# Fitting a helical minibinder to archaeal CutA

This site on CutA, an archaeal divalent-cation tolerance protein, poses a problem of mixed chemistry. Aromatic rings and prolines on its strands and loops lie among acidic and basic side chains. A binder has to cover the nonpolar surface while leaving the neighboring charges either paired or in water.

Target sequence: MMKPAVIISTYPDKKSVTRVANKMVKEKIAACVNVTKISSIYSWQGKIENTDEFLAIFKTSQKNKARLKKEIKNTHPYKVPEIAEINVIDINKPYLAWLGSSTL

Starting design, an 87-residue minibinder: GLDESKISDKEAAELLKMTFEHLDEGPFPYLVVKKRVKEMSLSQQKRFIEALEAEMKKRGITSDTFNSLLESLKDIYEEKKAAIAAQ

Computed backbone of the complex, before any changes:
Amino acid sequence: MMKPAVIISTYPDKKSVTRVANKMVKEKIAACVNVTKISSIYSWQGKIENTDEFLAIFKTSQKNKARLKKEIKNTHPYKVPEIAEINVIDINKPYLAWLGSSTL
Amino acid sequence: GLDESKISDKEAAELLKMTFEHLDEGPFPYLVVKKRVKEMSLSQQKRFIEALEAEMKKRGITSDTFNSLLESLKDIYEEKKAAIAAQ
């Protein structure tokens, strides 16, 4: 039985996240990438910063997750990006079937 | 105004220094540099981009991260330039 994998990362602008998302879907490394603009709040050099970013949620399979992480790293504008795997405990079967048919 | 600067020339010079010191440490230096450059006047942006590119060449930097930042800053400059020209 195919098992899903979800990877998240953040991007500095719409252009970069769109380029990476398009590549992963076109190459069937991800079935779908959800993208949303977010505010990132963090401490840097003694200041609390609030900057815009774009959150990308990459939907793929456990089979493809290692390749996806590698490709996200290789295409990322940040030197040290967030690339975090999120476990999917349960997912509805029709969506899982679609995800499997849409990836390598 | 549209071309009003919130960044002094001294702050811009310090930002350039911090870029070379910290850009490879994570996403936050990248984001902070972008934010501060957006706050510059068009002429300050141009000078900052030129100084960044020149210093990258001087140091022989071919890093994808620095090139991505440079491209992003040029986009910011061109967007502001176009917005001012449309007034």
């Amino acid at each position: 039985m195919m098992k899903p994998a979800v990877i998240i990362s953040t991007y500095p602008d719409k252009k970069s996240v769109t380029r990476v998302a398009n590549k992963m879907v076109k190459e069937k490394i991800a079935a779908c990438v959800n993208v949303t603009k977010i505010s990132s709040i963090y401490s840097w050099q003694g200041k609390i910063e609030n900057t815009d970013e774009f959150l990308a949620i990459f939907k793929t399979s456990q089979k493809n997750k290692a390749r996806l992480k590698k490709e996200i790293k290789n295409t990322h504008p940040y030197k040290v990006p967030e690339i975090a795997e999120i476990n999917v405990i349960d997912i509805n079967k029709p969506y899982l079937a679609w995800l499997g048919s849409s990836t390598l | 105004g549209l071309d009003e600067s919130k960044i002094s020339d001294k702050e811009a010079a310090e930002l350039l220094k911090m870029t070379f010191e910290h850009l490879d440490e994570g996403p936050f230096p990248y984001l902070v540099v972008k934010k501060r450059v957006k706050e510059m006047s068009l002429s300050q942006q141009k000078r900052f981009i030129e100084a960044l590119e020149a210093e990258m060449k001087k140091r022989g930097i071919t890093s994808d991260t620095f090139n991505s930042l440079l491209e992003s800053l040029k986009d910011i400059y061109e967007e502001k330039k176009a917005a001012i020209a449309a007034q």

In the starting model, binder helix 2 runs across target P12, Y42, W44 and Y78. Helix 1 meets target W44 and Q45, while helix 4 reaches target K15, P77 and K79. All structures and outcomes here are predictions, with no measurements behind them. Each variant is made from the running best and compared with it.

## 1. K34R

The mutation K34R, in binder helix 2, leaves predicted affinity about the same. Lysine forms a hydrogen bond to the backbone of target P12 and a salt bridge with target D13. Arginine, also long and positive, preserves both and adds packing against P12 to no evident benefit. The starting design remains the running best.

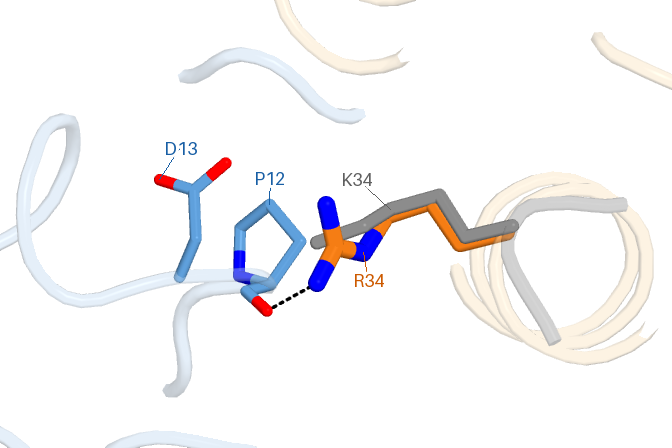
K34R beside target P12 and D13, with the old side chain in gray, the new one in orange and target residues in blue. Throughout, dashed lines are the polar contacts of just the one model drawn; the description keeps to bonds found in a majority of the models.

## 2. V32F

With V32F, also in helix 2, the variant ranks about level with the running best. Like valine, phenylalanine rests against target W44 and E49, and it adds a backbone hydrogen bond to target Y42. However, binder H22, F28 and K34 lose their respective contacts with target Q45, W44 and D13. These losses may offset what the larger ring brings, and valine stays.

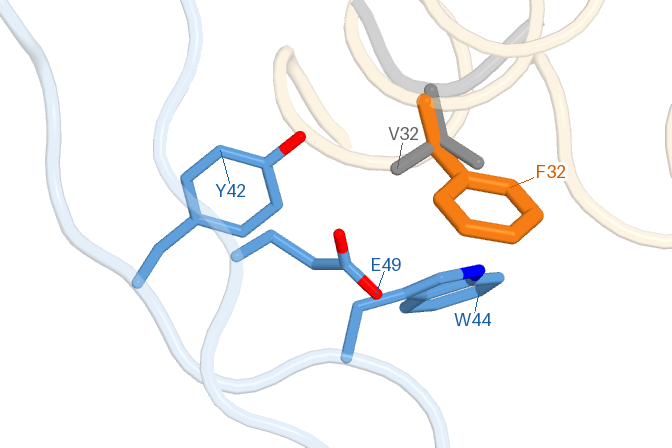
V32F with target Y42, W44 and E49.

## 3. Y30I

Predicted affinity falls when Y30I is made in helix 2. The tyrosine lies against target P12, P77 and Y78, a natural setting for a flat aromatic ring. The variant cannot be placed reliably on the target, so its contacts are unknown, but a shorter, branched side chain probably cannot span the same surface. The mutation is dropped.

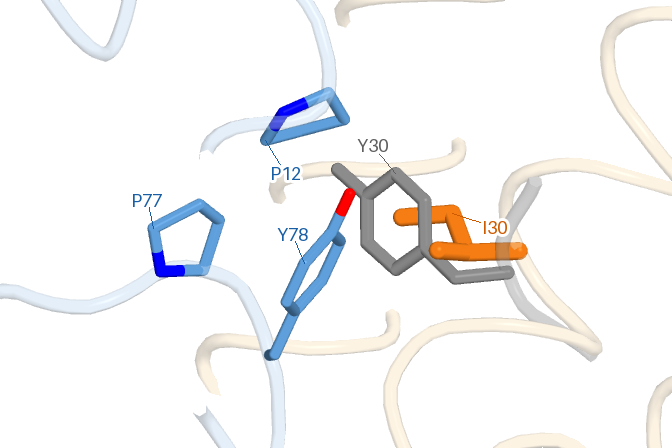
Y30I with target P12, P77 and Y78.

## 4. P27I, Y30A and R36N

Together, the helix 2 mutations P27I, Y30A and R36N are predicted to destabilize the complex severely. In the running best, binder P27 and Y30 both contact target Y78, whereas binder R36 has no consistent partner. The model gives no trustworthy arrangement for the new residues. Removal of the Y30 ring is a plausible cause, given variant 3, but the three effects cannot be separated. None of the mutations is kept.

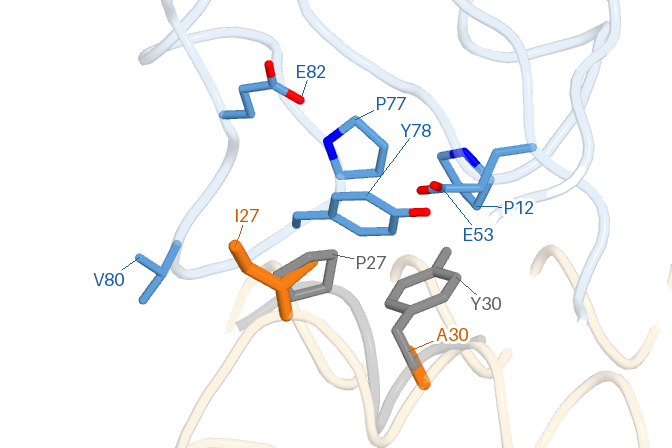
P27I and Y30A among target residues including P12, P77 and Y78.

## 5. S72W

The helix 4 variant S72W ranks lower than the running best. Serine only grazes target D13, and the placement of the tryptophan is too uncertain to interpret. A bulky, largely nonpolar ring may be a poor neighbor for that carboxylate, although no modelled contact establishes this. Serine is retained.

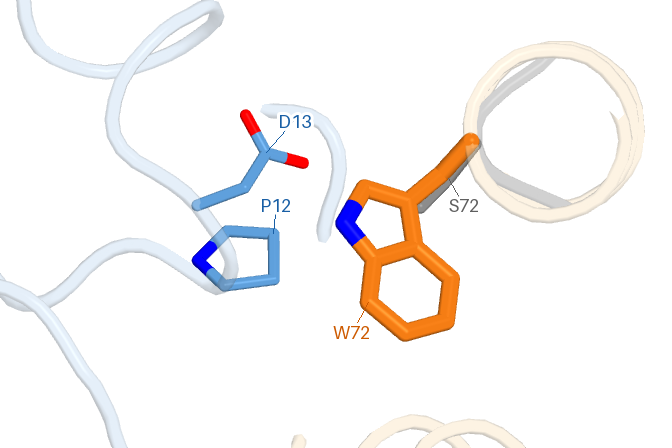
S72W near target P12 and D13.

## 6. D24E

D24E, in the binder loop between helices 1 and 2, is predicted to stabilize the complex. Both acids lie against target K79, so the contacts do not explain the gain. Glutamate's extra methylene might let its charge sit more comfortably near the lysine, but no salt bridge appears. This variant becomes the running best.

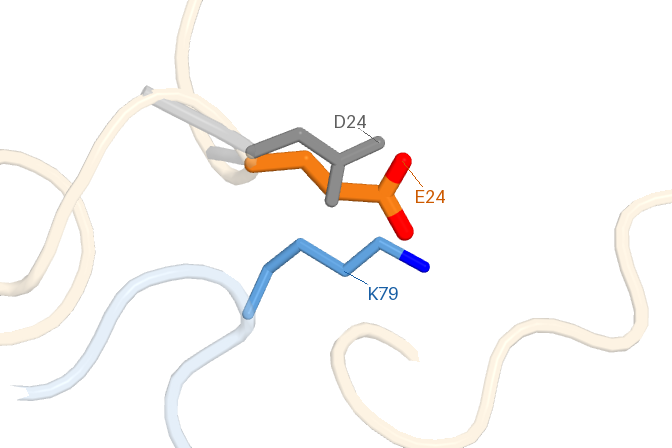
D24E beside target K79.

## 7. F28P

Predicted affinity rises with F28P, near the start of helix 2. Proline touches target Y42 and W44, just as phenylalanine does. Elsewhere, binder K35 gains a hydrogen bond to the backbone of target N50, and binder T65 stops packing against target K79.

Proline fits well against aromatic faces and is readily accepted in the first turn of a helix. Its restricted backbone may help hold this segment in a shape that suits the target. F28P is carried forward with D24E.

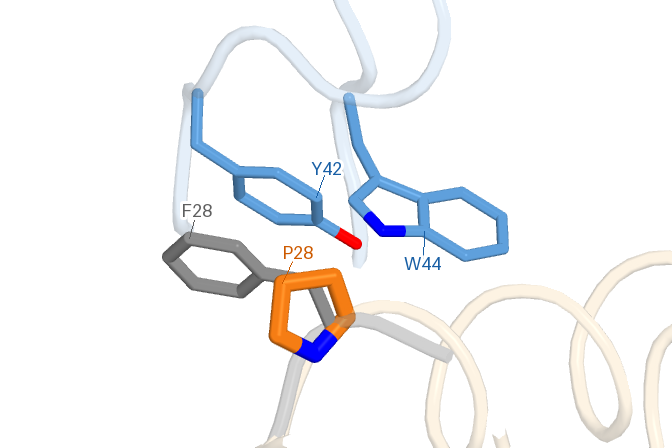
F28P with target Y42 and W44.

## 8. K34W

Introducing K34W into helix 2 makes predicted affinity fall sharply. The lysine's hydrogen bond to the backbone of target P12 and its salt bridge with target D13 both disappear, and tryptophan makes only glancing contact with either residue. The variant seems to surrender polar interactions without getting useful packing in return. The running best keeps lysine.

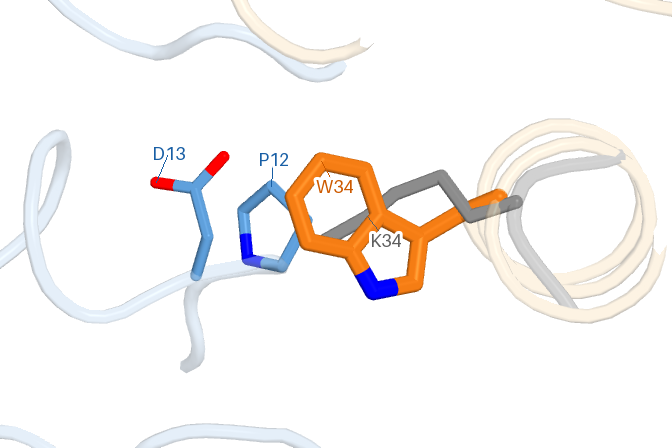
K34W beside target P12 and D13.

## 9. Y30I

Made in the design carrying D24E and F28P, Y30I ranks far lower than the running best. Of the tyrosine's target partners, P12, P77 and Y78, isoleucine retains only Y78. Neighboring binder L31 also loses its own contact with that residue. This supports the inference from variant 3 that the ring bridges two target loops in a way isoleucine cannot. Tyrosine stays.

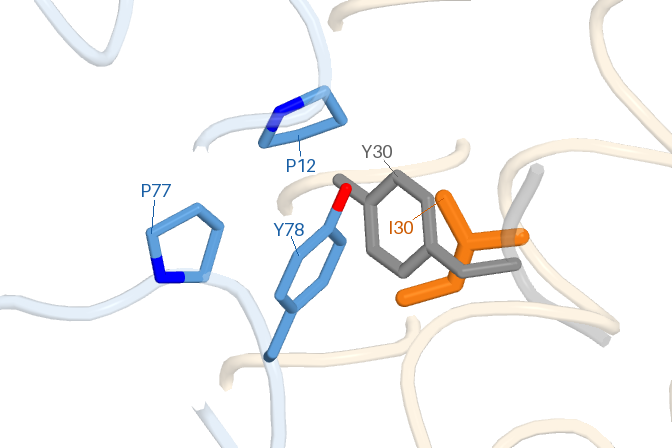
Y30I alongside target P12, P77 and Y78.

## 10. P28M

Predicted affinity decreases with P28M in helix 2. Methionine still meets target Y42 and W44, but the secondary changes of variant 7 reverse: binder K35 loses its hydrogen bond to target N50, and binder T65 again leans on target K79. Since phenylalanine, methionine and proline all reach the same rings, proline's advantage probably lies in how it seats the helix. It remains in place.

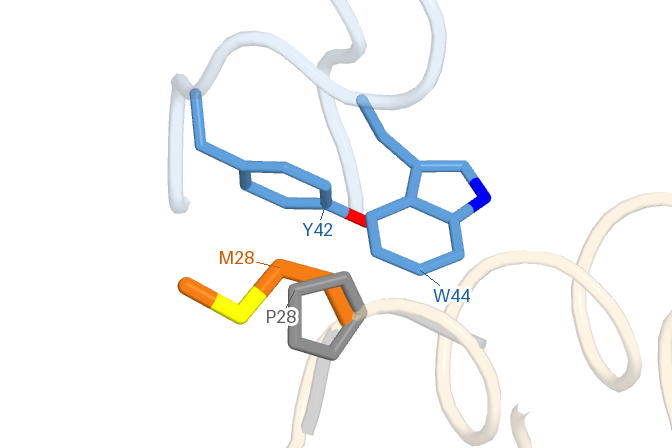
P28M with target Y42 and W44.

## 11. V32I, K34L and D64L

Combining V32I and K34L in helix 2 with D64L in helix 4 increases predicted affinity. Binder I32 keeps valine's contacts with target W44 and E49. Binder L34 exchanges lysine's polar interactions for packing against target P12. Binder L64 reaches target T75, where aspartate has no lasting contact, and the adjacent binder T65 gains packing against target P77.

Broader nonpolar coverage may account for the gain, though no single mutation can be credited. All three enter the running best.

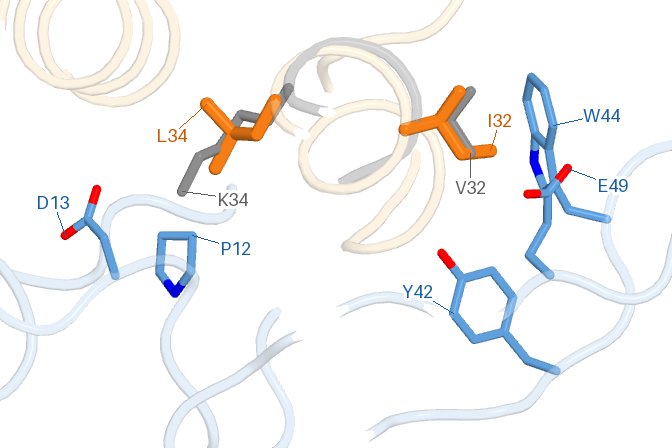
V32I and K34L with target P12, D13, Y42, W44 and E49.

## 12. L34I

The ranking is essentially unchanged by L34I in helix 2. Leucine sits against target P12, while isoleucine, which branches closer to the backbone, only brushes it. Close packing at this spot therefore seems to contribute little in this design. Leucine is kept.

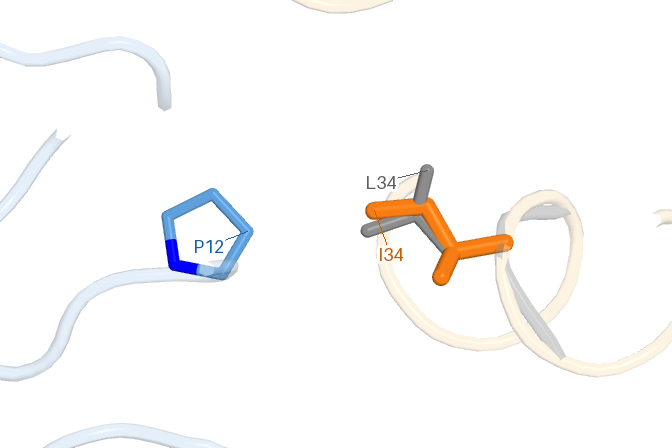
L34I beside target P12.

## 13. H22N, E24Y and G26M

H22N in helix 1, together with the loop mutations E24Y and G26M, is predicted to destabilize the complex greatly. Binder H22 packs against target W44 and hydrogen-bonds to target Q45, whereas asparagine keeps only a faint contact with Q45. Binder Y24 scarcely reaches target K79, the glutamate's partner. Binder M26 adds packing against target W44 and V80, but binder M18 loses its hold on that tryptophan.

The new methionine may be competing with helix 1 for the same surface, though any of the mutations could contribute. All are discarded.

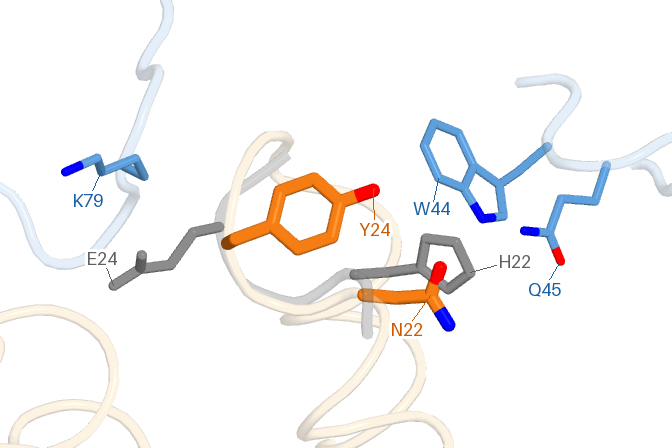
E24Y and H22N with target W44, Q45 and K79.

## 14. T65S

T65S, in helix 4, has no clear effect on predicted affinity. Threonine hydrogen-bonds to the backbone of target P77 and K79 and packs against P77, while serine makes only marginal contact with them. The contacts would suggest a penalty, so they do not explain the tie. The running best retains threonine.

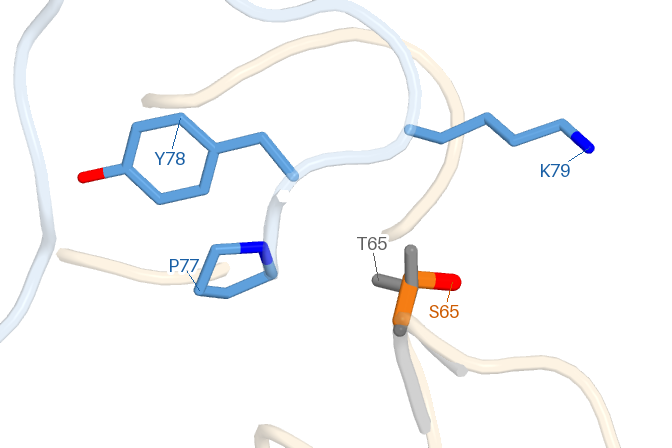
T65S with target P77, Y78 and K79.

## 15. M18V, E25R and E71P

A variant with M18V in helix 1, E25R in the following loop and E71P in helix 4 ranks far lower. Binder V18 still touches target W44, and either residue at binder position 25 only skims target V80. Binder P71, however, loses glutamate's salt bridges with target K15 and R19, and the hydrogen bond from binder H22 to target Q45 also disappears.

Proline lacks a backbone amide hydrogen and may distort helix 4 as well as removing a charge. That makes E71P a reasonable suspect, but it is not tested alone. The running best is unchanged.

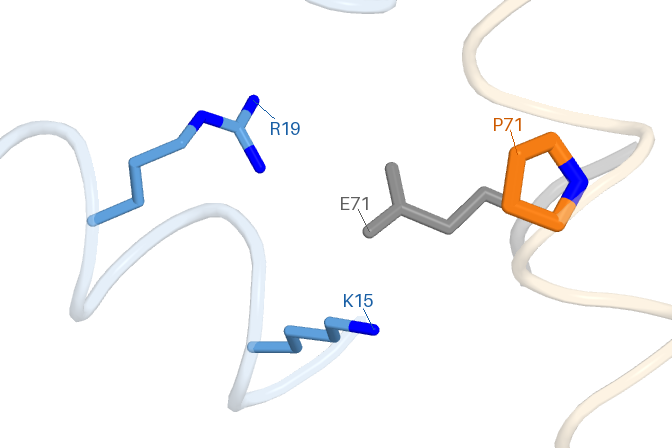
E71P with target K15 and R19.

## 16. H22Y, P27Y and P28M

Predicted affinity falls when H22Y in helix 1 is combined with P27Y and P28M in helix 2. Each new residue keeps its predecessor's target partners: W44 and Q45 for binder Y22, Y78 for binder Y27, and Y42 and W44 for binder M28. Binder M18, however, loses contact with target W44. P28M ranks lower on its own in variant 10 and may contribute here, leaving the effects of the tyrosines unresolved. None of the three is adopted.

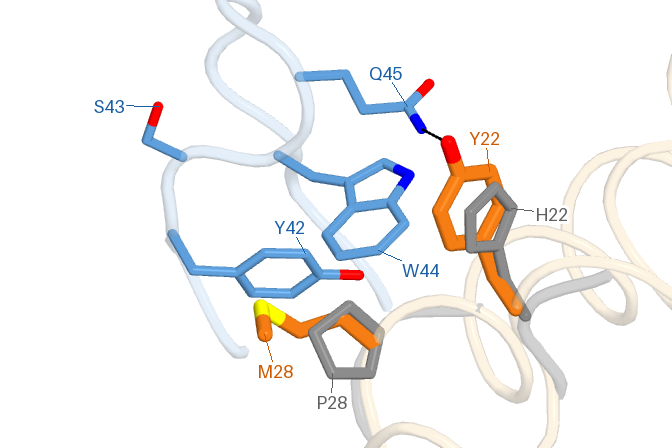
P28M and H22Y with target Y42, S43, W44 and Q45.

## The overall best design

Variant 11 is the overall best and ranks far higher than the starting design. It carries D24E, F28P, V32I, K34L and D64L, and its interface is predicted with confidence.

Final sequence: GLDESKISDKEAAELLKMTFEHLEEGPPPYLIVLKRVKEMSLSQQKRFIEALEAEMKKRGITSLTFNSLLESLKDIYEEKKAAIAAQ

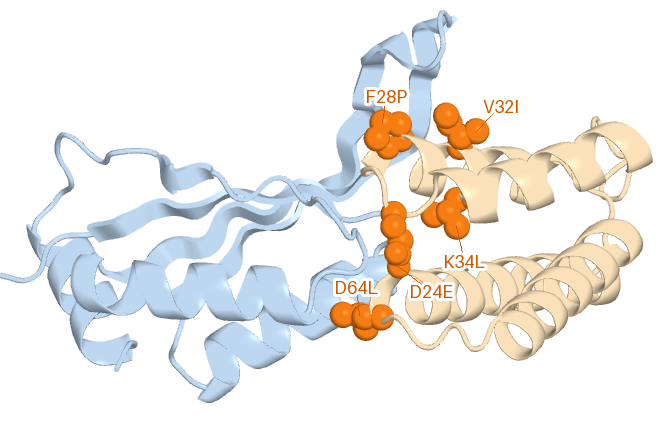
The whole final complex, with the target in pale blue, the binder in pale orange and side chains that differ from the start as orange spheres.

## What this target wants from a binder

The predictions favor a largely nonpolar face on binder helix 2. Its best-supported features are tyrosine at position 30, spanning target P12, P77 and Y78, and proline at 28, against target Y42 and W44. Binder P27, P29 and L31 complete this face, although none is tested alone. Binder position 32 accepts hydrophobic residues of several sizes, and position 34 accommodates either a long positive side chain or a medium aliphatic one.

Around that core, the predictions favor glutamate over aspartate at binder position 24, next to target K79. The best model also places binder M18 and H22 on target W44, binder L64 on target T75, and the binder acids E71 and D75 against target K15. Support for these comes only from contacts or combined mutations. Binder S72, which hydrogen-bonds to target D13 in the final model, is probably best left small and polar.

The predictions argue against replacing the ring at binder position 30 with a smaller aliphatic group, putting phenylalanine or methionine at 28, or placing tryptophan at 34 or 72. More tentatively, they disfavor proline within helix 4 and combinations that loosen the grip of helix 1 on target W44 and Q45.